# Side-chain swaps in a minibinder for an ACT domain-containing protein

The target was an ACT domain-containing protein from Actinomycetota.

Target sequence: MSYLLRLVVPDRPGTLGAVATALGAAGIDIVSVDVLERGNGVAVDDVVVELPADRVADSLITAATAVPGVQVESLRPFAGPLDTHRELDLLEALAPAGVGTAKVLAAELPRVFRSGWAVVLAGSGTDVTLLAASDAAPALEGLELPWLPLRTPMLLPSDADWVPERWQEMAVEMMAAPLDPDGAAVLLGRSGGPAFRRSELLRLAHLTGLAATVARLPPA

Starting binder: SKYRYKRREYIYKTKLGKETKIILTLGQNEDNPDEIIFYPKKIGVADDTSINDLSKFILKPFREDL

In silico complex, binder last:
């Protein structure tokens, strides 16, 4: 069974190697490592691991935290692709999409950002139109979205007054970015965390900007 | 829903005497109870806190309680 382990580690030589050694000593295979951010003496890493069928997932937490200064920010099941061209695959799907651009974004962004769901929205306050939704997207009817219309990319607080209690119980973390030509915005949600990092928000902002540009191109 | 969620709040003092708050979210897949989510969200103290004390969190009661 694969898990995604998000770690905050001291940013010094040998720390990530010590984590790999601790996981290996526990019989845990590392499938991939992504460095998300570095700064303020720490690095944030996403580590995909394969947990043997005879192990419990809490062994991942025990092994990682045995390394001095290492903190587990999140552990969750992982079933996504491991390849490094997810963004390119998205852009290839967007090129012929035309009026289907919102549908492609909603369907594909969860895979790109390892989120639970995505929606494309337009409107303001309580007057919200759902333009597209991923399969796992929650119901939005009657929900007031005070951050619409969205003018800049934004990490959304999970405990804001507008956030349904059910989403807070599930630890839904969120980010949003404008999709310029239509006044639309993309909203991504990640149940069970972790929170979206600014590096992830910047990538989303770049992708939504490219999507808007690609949507202006004539069909092939 | 496929997951059952449980939230716990933990408050403890850093070595500087400041209080740190952790909202721990635990999820368990209803169809596969070995499949879990562990999310210890830290509130209000980022720079002078080690949360390695979360390694003392025992998931066993969570699995038995869910």
């Amino acid at each position: 069974m694969s898990y995604l382990l998000r770690l905050v580690v001291p940013d010094r030589p040998g720390t990530l190697g010590a984590v790999a050694t601790a996981l290996g000593a526990a019989g845990i295979d590392i499938v991939s490592v992504d460095v998300l951010e570095r700064g303020n003496g720490v690095a944030v890493d996403d580590v995909v691991v394969e947990l043997p069928a005879d192990r419990v997932a809490d062994s991942l937490i025990t092994a990682a935290t045995a390394v001095p200064g290492v903190q587990v920010e999140s552990l969750r099941p992982f079933a996504g692709p491991l390849d490094t061209h997810r963004e390119l695959d998205l852009l290839e799907a967007l090129a012929p999409a035309g009026v289907g651009t919102a549908k492609v974004l909603a369907a594909e962004l969860p895979r790109v950002f390892r989120s639970g769901w995505a929606v494309v929205l337009a409107g303001s306050g309580t007057d919200v139109t759902l333009l597209a939704a991923s399969d796992a997207a929650p119901a939005l009817e009657g929900l007031e979205l005070p951050w619409l219309p969205l003018r800049t990319p934004m990490l959304l607080p999970s405990d804001a007054d507008w956030v349904p209690e059910r989403w807070q119980e599930m630890a839904v973390e969120m980010m949003a970015a404008p999709l310029d030509p239509d006044g639309a915005a993309v909203l991504l949600g990640r149940s069970g965390g972790p929170a979206f990092r600014r590096s992830e928000l910047l990538r989303l902002a770049h992708l939504t900007g490219l999507a808007a540009t690609v949507a202006r191109l004539p069909p092939a | 829903s496929k997951y059952r969620y449980k939230r716990r709040e933990y408050i403890y003092k850093t070595k500087l005497g400041k209080e740190t708050k952790i909202i721990l979210t635990l999820g368990q897949n209803e169809d596969n109870p070995d499949e879990i989510i562990f999310y210890p969200k830290k509130i209000g103290v980022a720079d002078d806190t080690s949360i390695n004390d979360l390694s003392k969190f025992i998931l066993k009661p969570f699995r038995e309680d869910l």

Every structure and every effect on binding described here came from computer prediction, and none was measured.

## Y39I

We began on the binder's third strand. Y39 lay against the target's A171, E173, G192, G193 and P194, and hydrogen-bonded to E173 and the backbone of A195.

With isoleucine there, the design was predicted to bind far more weakly. No reliable binding arrangement emerged, so the new contacts were unknown. Isoleucine has neither a broad ring nor a hydroxyl, and this site probably needed one or both.

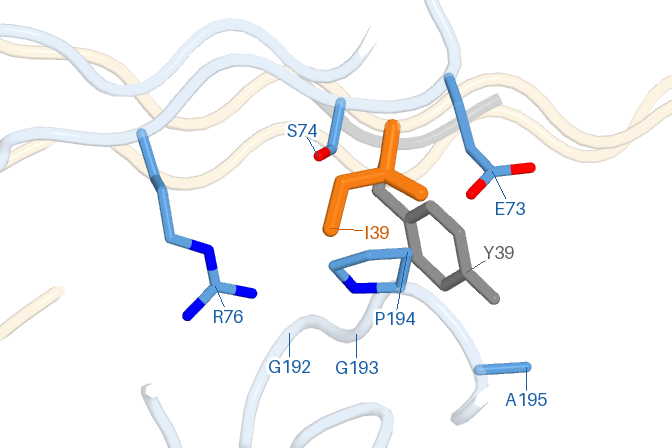
Y39I near target R76 and G192 to A195, with the old side chain in gray, the new one in orange and target residues in blue. Here and below, any dashes link polar atoms that lie close in one sampled model; the discussion ignores those that don't recur across predictions.

## N32S

N32, in a binder loop, had no consistent contact with the target.

Predicted binding stayed about the same. Serine found no regular partner either, so exchanging small polar residues here apparently mattered little.

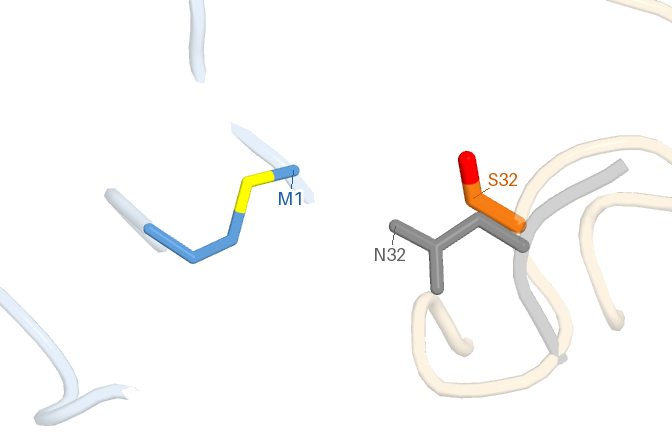
N32S, shown with target M1.

## Y5S

On the binder's first strand, Y5 rested against the target's M170.

This design was predicted to bind more weakly than the parent sequence. S5 hydrogen-bonded to the target backbone at E169, while the binder's Y3 took up contact with M170. Methionine pairs well with aromatic rings, and these substitute contacts evidently fell short of the ring at position 5.

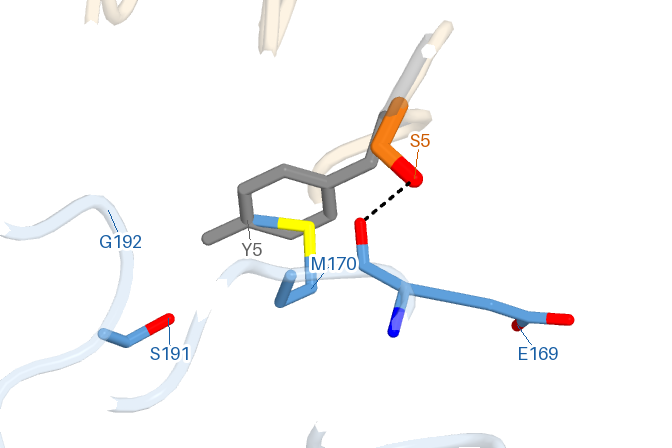
Y5S beside target E169, M170, S191 and G192.

## E35Q/I37L

Two swaps came together on the third strand. E35 had touched the target's M1 and P77, and I37 its R76 and G192.

The pair left predicted binding essentially unchanged. Q35 kept M1 but lost P77, and L37 retained both of isoleucine's partners. Each swap roughly preserved size, which may explain the tolerance, though neither was tested alone.

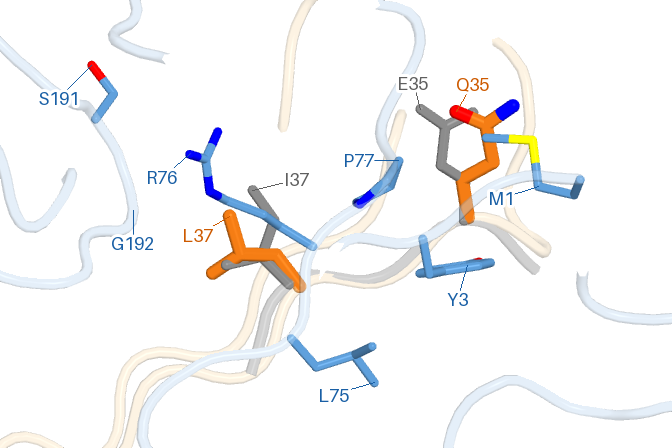
E35Q/I37L with target M1, R76, P77 and G192.

## I51L

I51, in the binder's helix, leaned on the target's Q71.

The design was expected to bind about as tightly as the parent sequence. Leucine still met Q71, although the binder's L59 lost contact with target D58. Either branched, nonpolar shape seemed to serve.

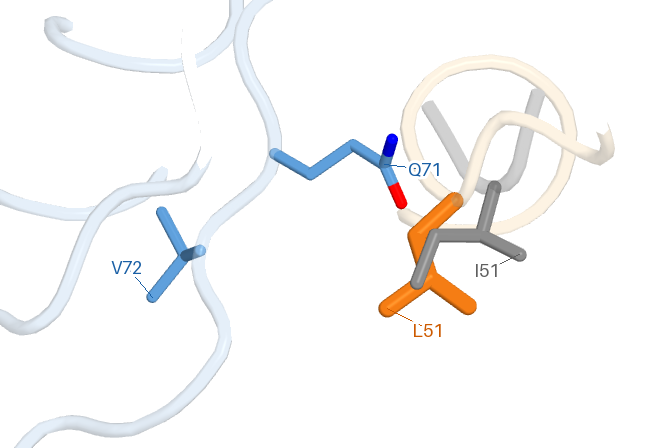
I51L next to target Q71 and V72.

## L59N

Further along that helix, L59 sat against the target's D58 and I61.

Asparagine made no appreciable difference to predicted binding. It only grazed D58, while the binder's R7 gained a hydrogen bond to the target backbone at Q168. Either the leucine contributed little or that distant bond offset its loss.

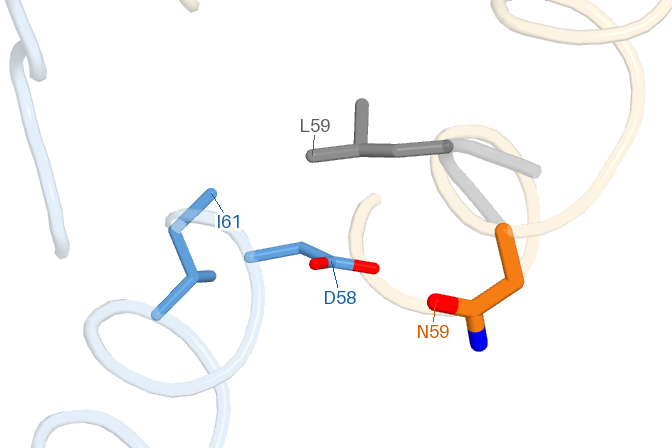
L59N with target D58 and I61.

## G44D

G44 lay in a binder loop and had no lasting contact with the target.

The design was predicted to bind more tightly, and it became the parent sequence. Notice that D44 had no lasting contact either. Elsewhere, the binder's R7 hydrogen-bonded to the target backbone at Q168, I51 reached G69, and N52 bonded to the G69 backbone, while L59 left D58. Replacing flexible glycine may have restrained the loop and reseated the helix, but the contacts did not establish a cause.

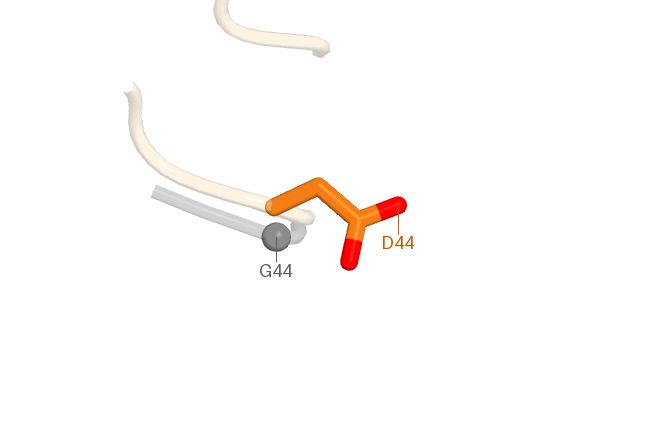
G44D, with no target residue close enough to be drawn.

## Y3V/K42T

The binder's Y3, on the first strand, only brushed target P77. K42, on the third, was just within reach of Q71 and V72.

Predicted binding held level, and the parent sequence remained the G44D design. V3 made no regular contact, and T42 skimmed Q71. Both positions seemed peripheral enough to accept smaller side chains.

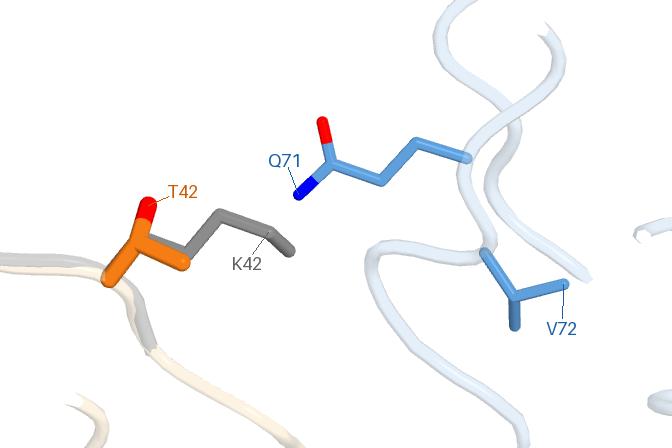
K42T near target Q71 and V72.

## P40A

P40, on the binder's third strand, made only glancing contact with the target's V72 and E73.

For the alanine design, the prediction was much weaker binding. Unlike proline, alanine has a backbone NH, and A40 formed a backbone hydrogen bond with target E73. The binder's I36, F38 and Y39 also gained contacts, with L75, S74 and E73 respectively. But in its helix, I51 and N52 lost G69, and F62 lost D58. Proline may have held the strand in a shape that let the helix engage too, so an added hydrogen bond need not be a gain.

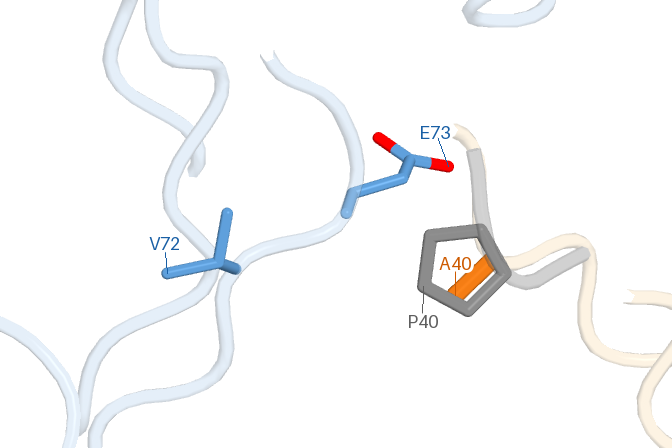
P40A alongside target V72 and E73.

## F62W

Near the end of the binder's helix, F62 nestled against the target's D58 and I61.

Tryptophan was predicted to make the design bind more weakly. W62 kept no consistent contact, although the binder's K42 gained a hydrogen bond to target Q71. The larger ring probably could not fit where phenylalanine had.

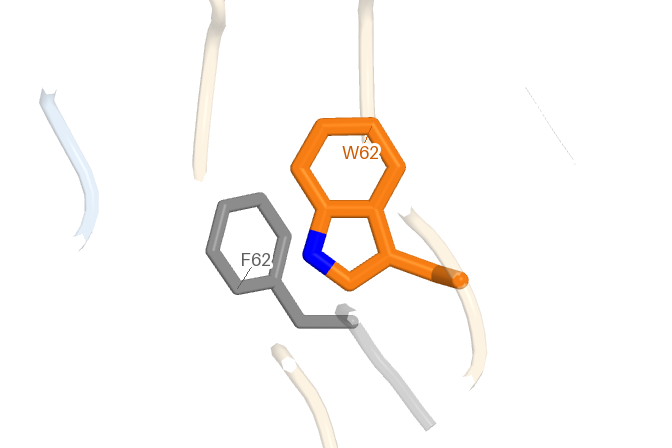
F62W, with the old binder laid onto the new pose and no target residue near enough to draw.

## K41I

Back on the third strand, K41 formed a salt bridge with the target's E173 and a hydrogen bond with S158.

This design was predicted to bind far more weakly than the parent sequence, and no dependable placement on the target was found. Isoleucine can make neither interaction, which suggests that lysine's charged tip was an anchor.

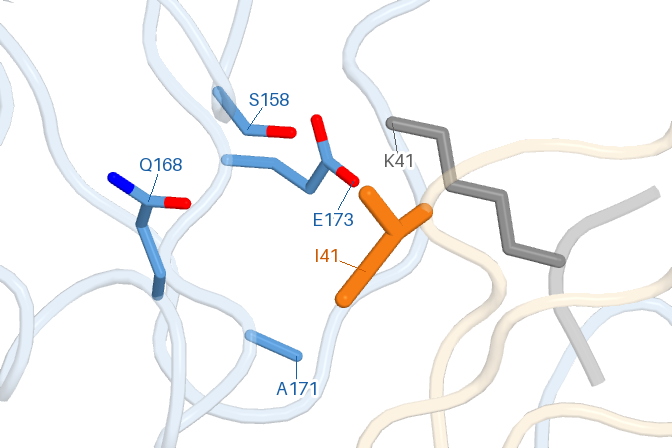
K41I, laid onto the earlier design's pose, with target S158, Q168, A171 and E173.

## S55N/D65N

Both swaps fell in the binder's helix. S55 had touched the target's T65, while D65 had no regular partner.

Tighter binding was predicted, and this design became the parent sequence, carrying both swaps alongside G44D. N55 kept T65 and added a hydrogen bond to the target backbone at V70, while N65 stayed out of steady contact. Asparagine's longer reach at 55 offered one explanation and the loss of a negative charge at 65 another, but no design separated them.

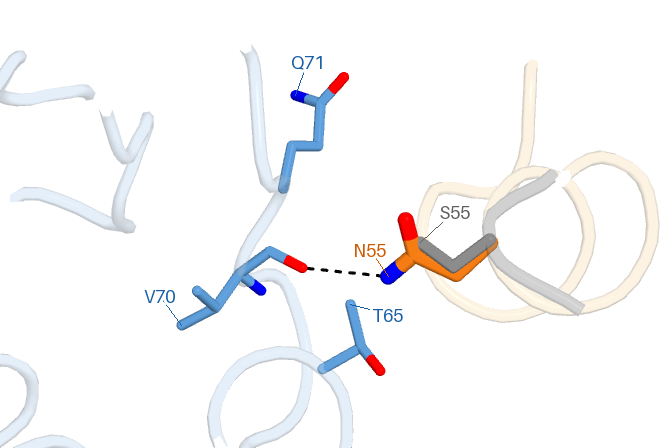
S55N with target T65, V70 and Q71.

## R7K

R7, on the binder's first strand, hydrogen-bonded to the target backbone at Q168.

The lysine design was predicted to bind about equally well. K7 made the same bond, so either long, positively charged donor appeared adequate.

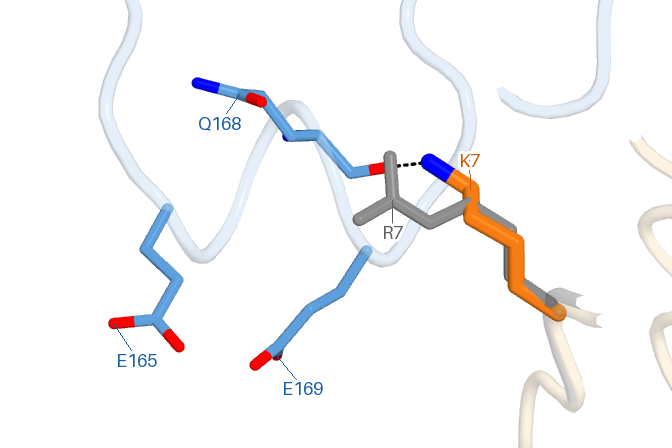
R7K near target E165, Q168 and E169.

## Y5W

We returned to the binder's Y5, still lying against target M170.

Predicted binding scarcely moved. W5 retained M170 and also reached G192. Taken with the serine result, this suggested that a bulky ring was useful here, while enlarging it added little.

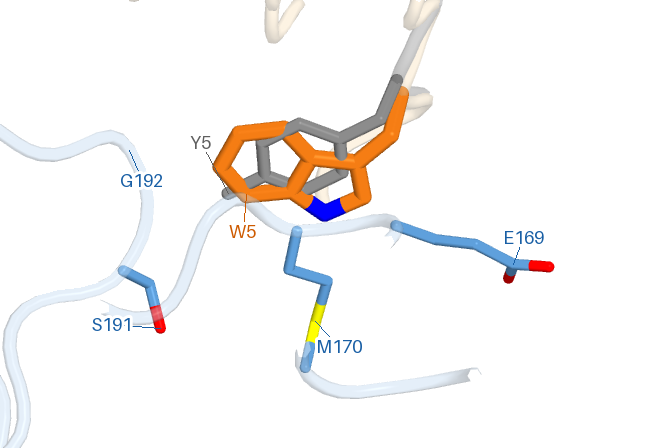
Y5W beside target E169, M170, S191 and G192.

## N52D

In the binder's helix, N52 hydrogen-bonded to the target backbone at G69.

The design was predicted to bind much as the parent sequence did. D52 also bonded to that backbone and added contact with P68. The similar shapes of the two residues probably preserved the fit.

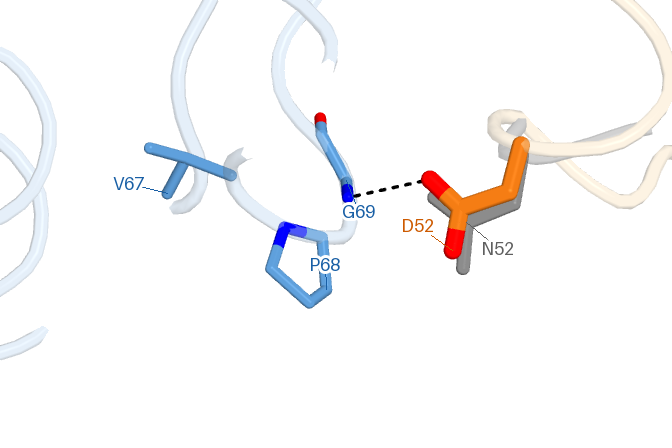
N52D next to target V67, P68 and G69.

## G44D/S55N/D65N

The best design overall carried these three swaps. It had a confidently modelled interface and was predicted to bind far more tightly than the starting binder.

Final binder: SKYRYKRREYIYKTKLGKETKIILTLGQNEDNPDEIIFYPKKIDVADDTSINDLNKFILKPFRENL

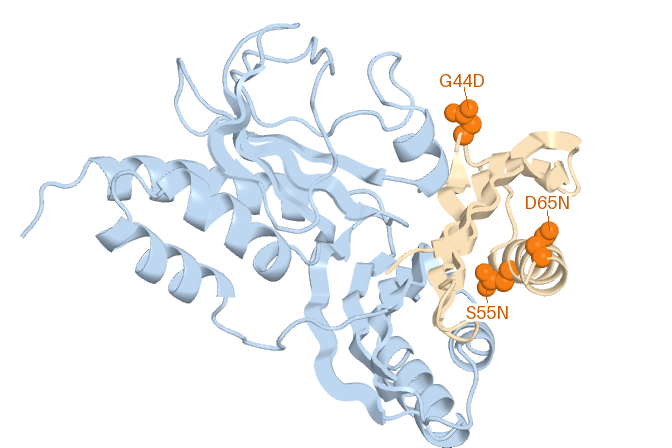
The final complex, with the target in pale blue, the binder in pale orange and the side chains that differ from the start as orange spheres.

## What this target wants from a binder

The predictions favored an interface centered on the binder's third strand: tyrosine at 39 against the target's G192 to A195 loop, proline at 40, and lysine at 41 paired with target E173. The binder's I36 and F38 supplied nonpolar contacts and backbone bonds to target Y3 and L75, respectively, though neither was swapped.

Around that center, the predictions favored a large aromatic at binder position 5 over target M170, and phenylalanine at 62 against D58 and I61. Arginine or lysine served at 7, isoleucine or leucine at 51, and asparagine or aspartate at 52. Aspartate at 44 helped, apparently indirectly, as did asparagines at 55 and 65 taken together.

The swaps to avoid were isoleucine at 39 or 41 and alanine at 40, which cost most in predicted binding, followed by serine at 5 and tryptophan at 62.